Client: The target is holo-[acyl-carrier-protein] synthase from Verrucomicrobiae: MIFGTGIDIIDVARIGRVHSRWGEKFLNKFLRPDEIKYCQQQADPSPSIAARFAGKEAVSKAFGTGIGEKLNWHDLEIVHHERGRPMVRLHGKAKVLLMELGGKSVHISLSHSDGQAAAMAVLEG

The starting nanobody is: QVQLVETGGGLVQAGGSLRLSCVASGGTSSIFSMGWFRQAPGKERDFVAGINLRNSYTYYQDSVKGRFTISRDNAKNTVYLQMNSLKPEDTAVYYCKAYILGYRRPRLLSAVWGRGTLVTVSS

Computed backbone of the complex, before any changes:
Amino acid sequence: MIFGTGIDIIDVARIGRVHSRWGEKFLNKFLRPDEIKYCQQQADPSPSIAARFAGKEAVSKAFGTGIGEKLNWHDLEIVHHERGRPMVRLHGKAKVLLMELGGKSVHISLSHSDGQAAAMAVLEG
Amino acid sequence: QVQLVETGGGLVQAGGSLRLSCVASGGTSSIFSMGWFRQAPGKERDFVAGINLRNSYTYYQDSVKGRFTISRDNAKNTVYLQMNSLKPEDTAVYYCKAYILGYRRPRLLSAVWGRGTLVTVSS
Repeated sequence: MIFGTGIDIIDVARIGRVHSRWGEKFLNKFLRPDEIKYCQQQADPSPSIAARFAGKEAVSKAFGTGIGEKLNWHDLEIVHHERGRPMVRLHGKAKVLLMELGGKSVHISLSHSDGQAAAMAVLEG
Repeated sequence: QVQLVETGGGLVQAGGSLRLSCVASGGTSSIFSMGWFRQAPGKERDFVAGINLRNSYTYYQDSVKGRFTISRDNAKNTVYLQMNSLKPEDTAVYYCKAYILGYRRPRLLSAVWGRGTLVTVSS
């Protein structure tokens, strides 16, 4: 059963400009260490960074809380399994929130072009 | 009103095991989920494990996954936390929490806490 959905779209160039200006300080605000490593291994990290930002926003909307007291950026981790398919791993407060909502799992889909990154999330319960 | 009573706490050496019990009474049919939280001295109350009582789906904090097991006995309105391979950092007061499905529109969630049971793990 679907308990919630979320979608988010973000400009890749905007993410790239903030990253160029602030470096790892920017990434540390919303990415976990392994996510930073993954993004930095890409020839151009901006699309991967933007996709993860949009992914975490979309997940927060699927939970119905947004990013805040009940759900922080670092409670979410975008990982890749099975032929590079993106998935979300839940940590800390996100696990509590999933249990409080009676949920089973969160599914994501990520896409990007030269200009935009988009993400969709579905909370299944 | 739902009331929760935790038992099973105590003193145990590192590497040991304990089994906590949480017995629910009063309107227990409205409980849809139960969980265990713990509070170490000087720290905030942290999630440990939870169970959905309708489909038996379980949830674990990473630090206890593989060592702790949450389970239930519906006949006794009881939820258990089996704690194996205990470490000194597991020392805390362990609280049972029940999540109660409300009858108002929209669906209103409420929660009840137990009084807690002390677990001390000596090195």

Where do they meet?

Consultant: Every structure and outcome here is computed, with nothing measured. Numbering is sequential along each chain, rather than by an antibody scheme.

The site is the target's Lys95–Leu101 helix and the following Gly102, Gly103 and Lys104. In the binder's framework, Phe47 rests on target Val96 and Met99, and Asp62 pairs with target Lys95. CDR2 covers the helix's end, while CDR3 reaches target Glu100. This design is our first baseline.

Client: Where does Tyr57→Lys + Lys97→Arg land relative to it?

Consultant: In CDR2, Tyr57 lies against target Lys104 and hydrogen-bonds to its backbone; in CDR3, Lys97 forms a salt bridge with target Glu100. The variant is predicted far below the baseline, with no reliable pose. Arginine keeps the charge, so lost tyrosine contacts or altered bridge geometry may be responsible.

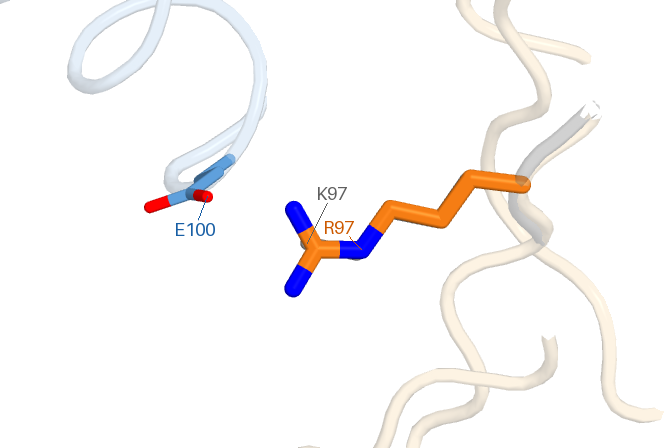
Lys97→Arg beside target Glu100, with the old side chain gray, the new one orange and the target blue. The close-ups each come from a single predicted structure, whose polar contacts are dashed; only those that persist from model to model count as bonds in the text.

Client: Should I expect Asn52→Val + Asn55→Asp + Tyr57→Ser to leave binding intact, or change it?

Consultant: All are in CDR2. Asn52 grazes target Gly102, and Asn55 grazes target Lys104, Tyr57's partner. Expect a large change for the worse. No convincing complex forms, perhaps because serine lacks tyrosine's reach, though the asparagines may also matter.

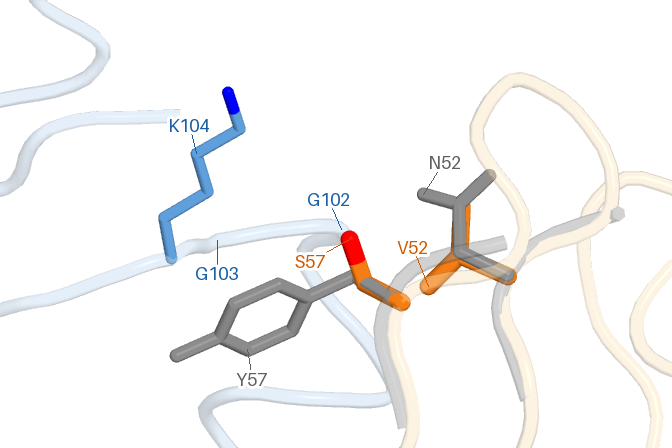
Asn52→Val and Tyr57→Ser near target Gly102, Gly103 and Lys104.

Client: Would swapping the baseline for Phe32→Asn + Tyr99→Leu + Arg107→Phe improve our hit?

Consultant: CDR1's Phe32 brushes target Met99 and Glu100. CDR3's Tyr99 packs against both and hydrogen-bonds to the glutamate, while Arg107 has no lasting contact. The prediction is a lateral change, so the baseline stays. In a different pose, Asn32 hydrogen-bonds to target Glu100's backbone, Leu99 meets target Glu100 and Leu101, and Phe107 finds target Phe3. These contacts may offset those lost.

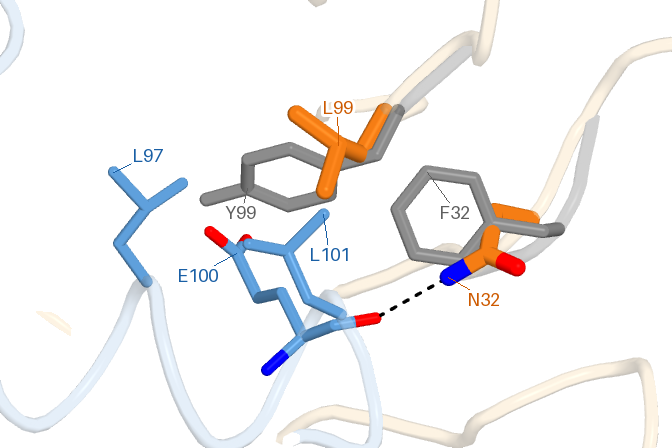
Tyr99→Leu and Phe32→Asn with target Leu97, Glu100 and Leu101.

Client: Where does Arg107→Ile land on its own?

Consultant: It replaces a charged CDR3 residue that has no regular partner on the target. It is predicted below the baseline, and its placement becomes uncertain. The contacts don't explain why.

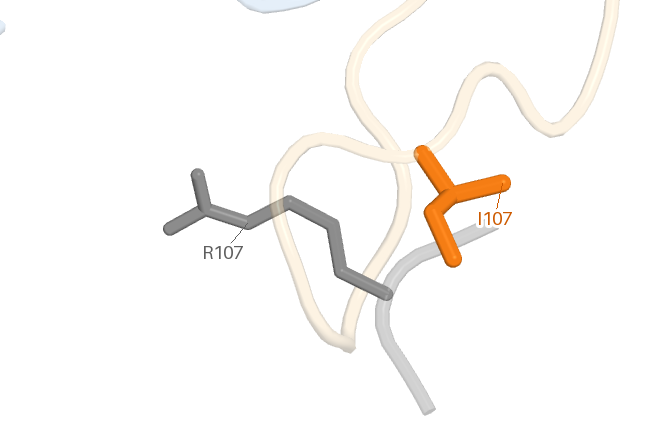
Arg107→Ile in the binder.

Client: Should Phe32→Val + Tyr57→Ala leave binding intact?

Consultant: These remove the rings beside target Met99 and Glu100 and against target Lys104. Predicted binding changes for the worse, without a dependable pose. Smaller side chains may leave gaps, but I can't separate their effects.

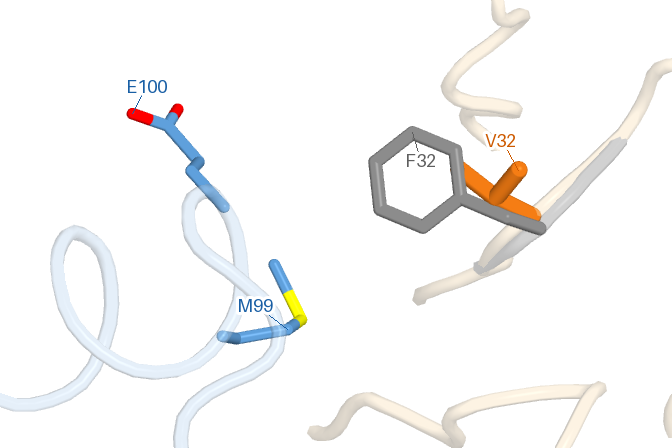
Phe32→Val near target Met99 and Glu100.

Client: Would Ser33→Ala + Arg107→Ile + Leu108→Ala improve our hit?

Consultant: CDR1's Ser33 just reaches target Met99; neither CDR3 residue holds a contact. Yes, it's a predicted improvement, and becomes the baseline. Ala33 still only grazes the methionine, and Ile107 and Ala108 have no steady partners, so the contacts offer little explanation. Since Arg107→Ile alone fares worse, one or both alanines probably help, perhaps through loop shape.

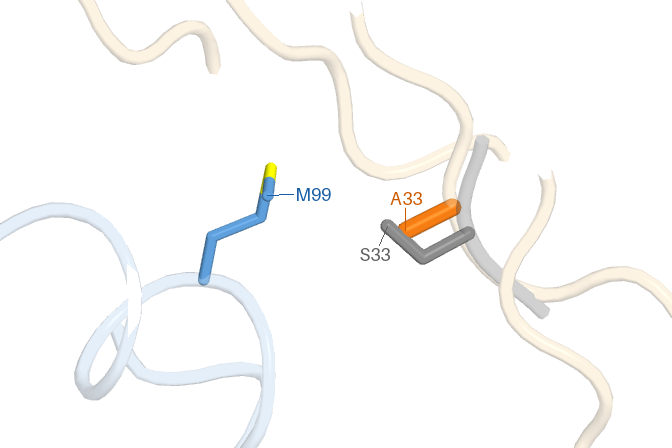
Ser33→Ala beside target Met99.

Client: Where does Arg105→Gly land against that baseline?

Consultant: Arg105, in CDR3, makes no persistent target contact. The variant is predicted below the baseline. Glycine makes none either, so any cause is probably indirect, such as a looser loop or the lost charge.

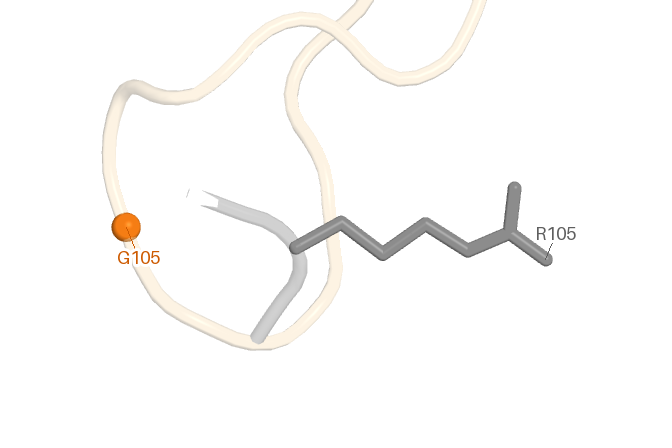
Arg105→Gly in the binder.

Client: Should I expect Phe32→Leu + Tyr57→Leu + Tyr59→Asn to change binding?

Consultant: Phe32 skims target Met99, Glu100 and Gly102, and Tyr57 still holds target Lys104. CDR2's Tyr59 covers target Leu98 and Met99 and hydrogen-bonds to target Gly103's backbone. Expect a change much for the worse, with no settled pose. Tyrosine offers both a broad surface and a hydroxyl, a combination these replacements lack, which may explain the loss.

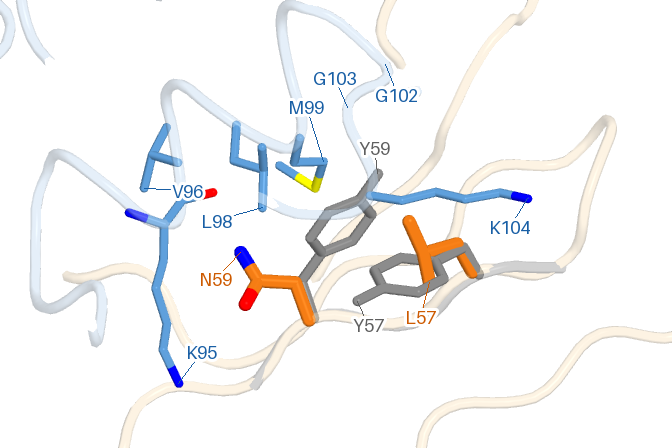
Tyr59→Asn and Tyr57→Leu with target Leu98, Met99, Gly103 and Lys104.

Client: Would switching to Tyr99→Val improve our hit?

Consultant: Tyr99 currently lies against target Met99 and Glu100. No, it's predicted to be a lateral move, and isn't kept. Valine only brushes the glutamate, but Asn52 and Asn55 gain hydrogen bonds to the backbones of target Met99 and Gly102, respectively, and Tyr57 meets target Gly103. CDR2 seems to compensate for the missing ring.

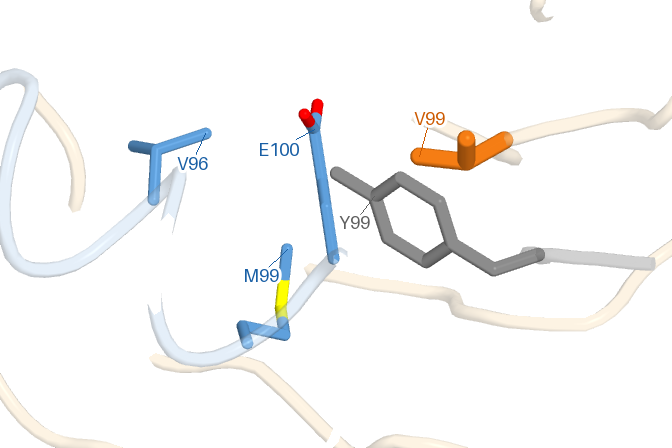
Tyr99→Val with target Val96, Met99 and Glu100.

Client: Where does Tyr57→Val + Tyr99→Phe + Ile107→Leu land?

Consultant: Tyr57 engages target Lys104, Tyr99 covers target Met99 and Glu100, and Ile107 has no stable partner. The prediction puts it far below the baseline, with no trustworthy pose. Because position 99 tolerates even valine, I suspect the short, branched residue at 57, though this variant doesn't isolate it.

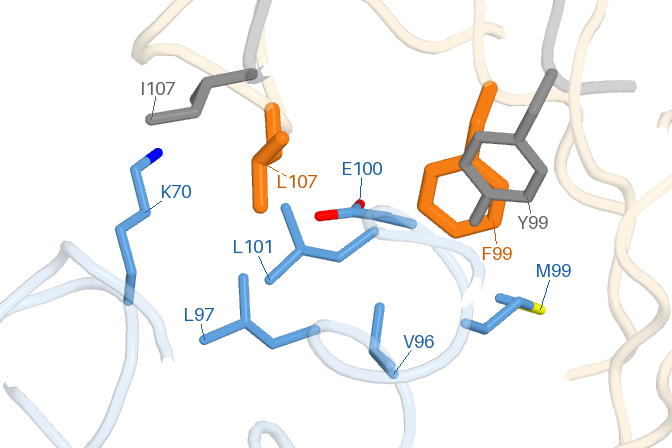
Tyr99→Phe and Ile107→Leu with target Leu97, Met99, Glu100 and Leu101.

Client: Should Tyr57→Arg leave binding intact, or change it?

Consultant: This replaces the tyrosine that packs against target Lys104 and bonds to its backbone. Predicted binding changes greatly for the better, making this the baseline. Arg57 hydrogen-bonds to target Gly102's backbone and lies along target Gly103 and Lys104. Asn52 gains a bond to target Met99's backbone and rests on target Gly102, whose backbone Asn55 also engages.

A helix's C-terminal end exposes carbonyl oxygens, which likely suits a long, positive hydrogen-bond donor. Charge alone may not suffice, given the earlier lysine variant, although that also alters position 97.

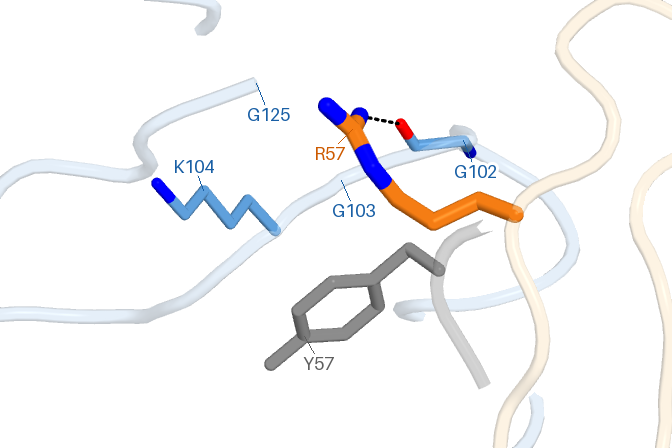
Tyr57→Arg with target Gly102, Gly103, Lys104 and Gly125.

Client: Would adopting Ala33→His + Gly50→Asn + Arg57→Lys improve our hit?

Consultant: Ala33 and CDR2's Gly50 lightly touch target Met99, while Arg57 follows target Gly102 through Lys104. No, it's a large predicted setback, with no clear docking. Bigger residues may crowd the methionine, and lysine lacks arginine's flat, branched set of donors.

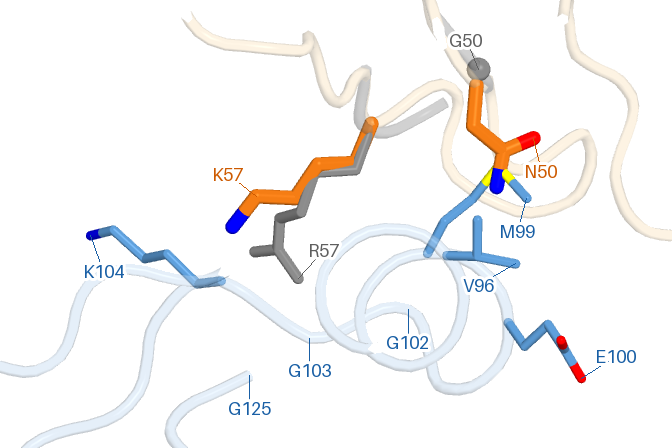
Arg57→Lys and Gly50→Asn near target Met99, Gly102, Gly103 and Lys104.

Client: Where does Phe32→Pro + Ala33→Val + Gly50→Pro land?

Consultant: Phe32 now rests on target Glu100, with Ala33 and Gly50 at the edge of target Met99. The variant is predicted far below the baseline and can't be placed reliably. Prolines restrict the backbone and remove its amide hydrogen, so they may distort this face; valine may add crowding.

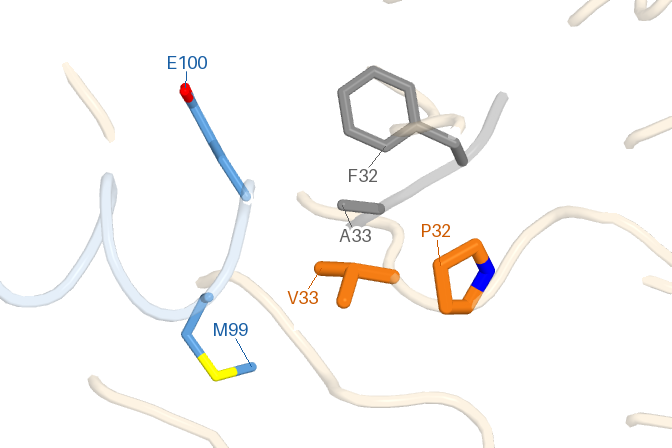
Ala33→Val and Phe32→Pro beside target Met99 and Glu100.

Client: Should I expect the binder's Leu101→Gly + Ile107→Leu to change binding?

Consultant: Both are in CDR3. Binder Leu101 has no lasting contact, and Ile107 grazes target Lys70 and Glu100. Expect a change for the better; this becomes the baseline. Gly101 has no steady partner, but Leu107 nestles against target Leu97, Glu100 and Leu101. Leucine branches farther from the backbone than isoleucine and may fit this largely hydrophobic patch better, while glycine may let the loop adjust. Neither earns sole credit.

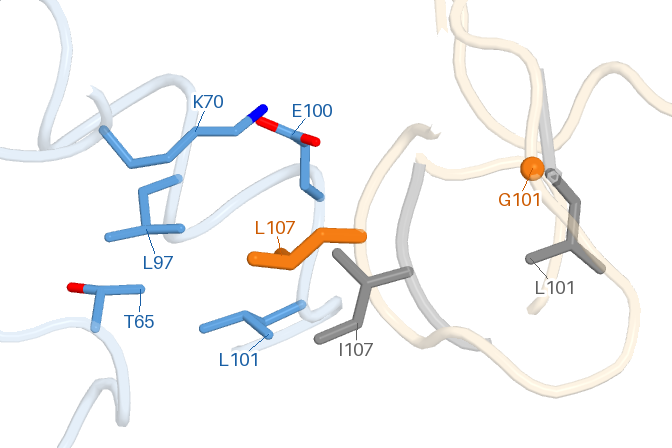
Binder Ile107→Leu and Leu101→Gly with target Lys70, Leu97, Glu100 and Leu101.

Client: Would Arg57→Ile + Tyr99→Asp + Leu107→Arg improve our hit?

Consultant: Arg57 holds the turn after the target helix, Tyr99 covers target Val96, Met99 and Glu100, and Leu107 occupies that leucine patch. No, the prediction is a major setback, with no credible pose. Each could contribute: isoleucine's side chain can't hydrogen-bond, aspartate may repel target Glu100, and arginine brings charge to a greasy surface.

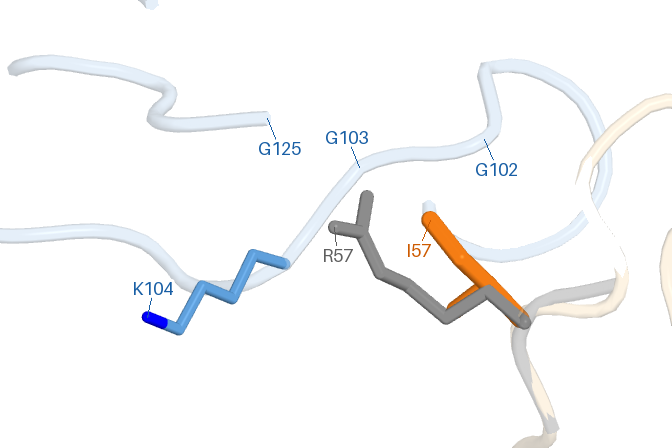
Arg57→Ile with target Gly102, Gly103, Lys104 and Gly125.

Client: Where does Asn52→Leu land?

Consultant: Asn52 hydrogen-bonds to target Met99's backbone and sits against target Gly102. The variant is predicted below the baseline. Leucine keeps the packing but loses the bond. Asn55's bond to target Gly102 also goes, as does packing by Phe32 on target Glu100 and Tyr99 on target Val96. Phe47 gains contact with target Met99, and Tyr99 a bond to target Glu100, apparently without compensating. The asparagine's amide probably helps align CDR2.

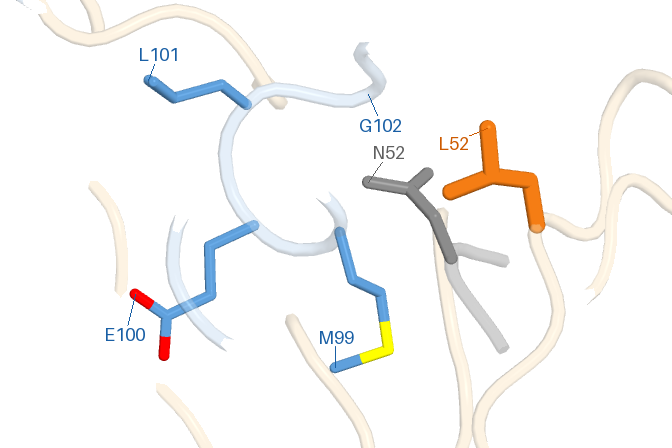
Asn52→Leu with target Met99, Glu100, Leu101 and Gly102.

Client: Which design is best overall?

Consultant: The one carrying Ser33→Ala + Tyr57→Arg + Leu101→Gly + Arg107→Leu + Leu108→Ala. It is predicted to be far better than the start, with a confidently modelled interface: QVQLVETGGGLVQAGGSLRLSCVASGGTSSIFAMGWFRQAPGKERDFVAGINLRNSRTYYQDSVKGRFTISRDNAKNTVYLQMNSLKPEDTAVYYCKAYIGGYRRPLALSAVWGRGTLVTVSS

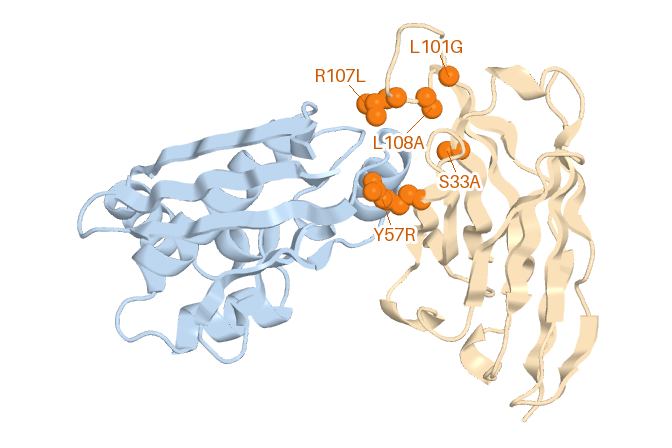
The whole final complex, with the target pale blue, the binder pale orange and side chains that differ from the start as orange spheres.

Client: What does this target want from a binder?

Consultant: At the end of the target helix, the predictions favor side chains that hydrogen-bond to backbone: Arg57, Asn52, Asn55 and Tyr59. Single substitutions support the first two directly.

Along the helix, they favor aromatic and hydrophobic cover: Phe37 and Phe47 on target Val96, Tyr59 and Tyr99 on target Met99, and Pro106 and Leu107 on target Leu101. Position 99 tolerates a smaller hydrophobic residue in earlier baselines. Acidic Asp62 pairs with target Lys95, while Phe32's ring and Ala108's backbone meet target Glu100.

They argue against leucine at binder position 52 and glycine at 105. More tentatively, since these substitutions come in groups, they favor keeping 33 and 50 small and avoiding short, aliphatic or lysine side chains at 57, proline at 32 or 50, and an acid at 99.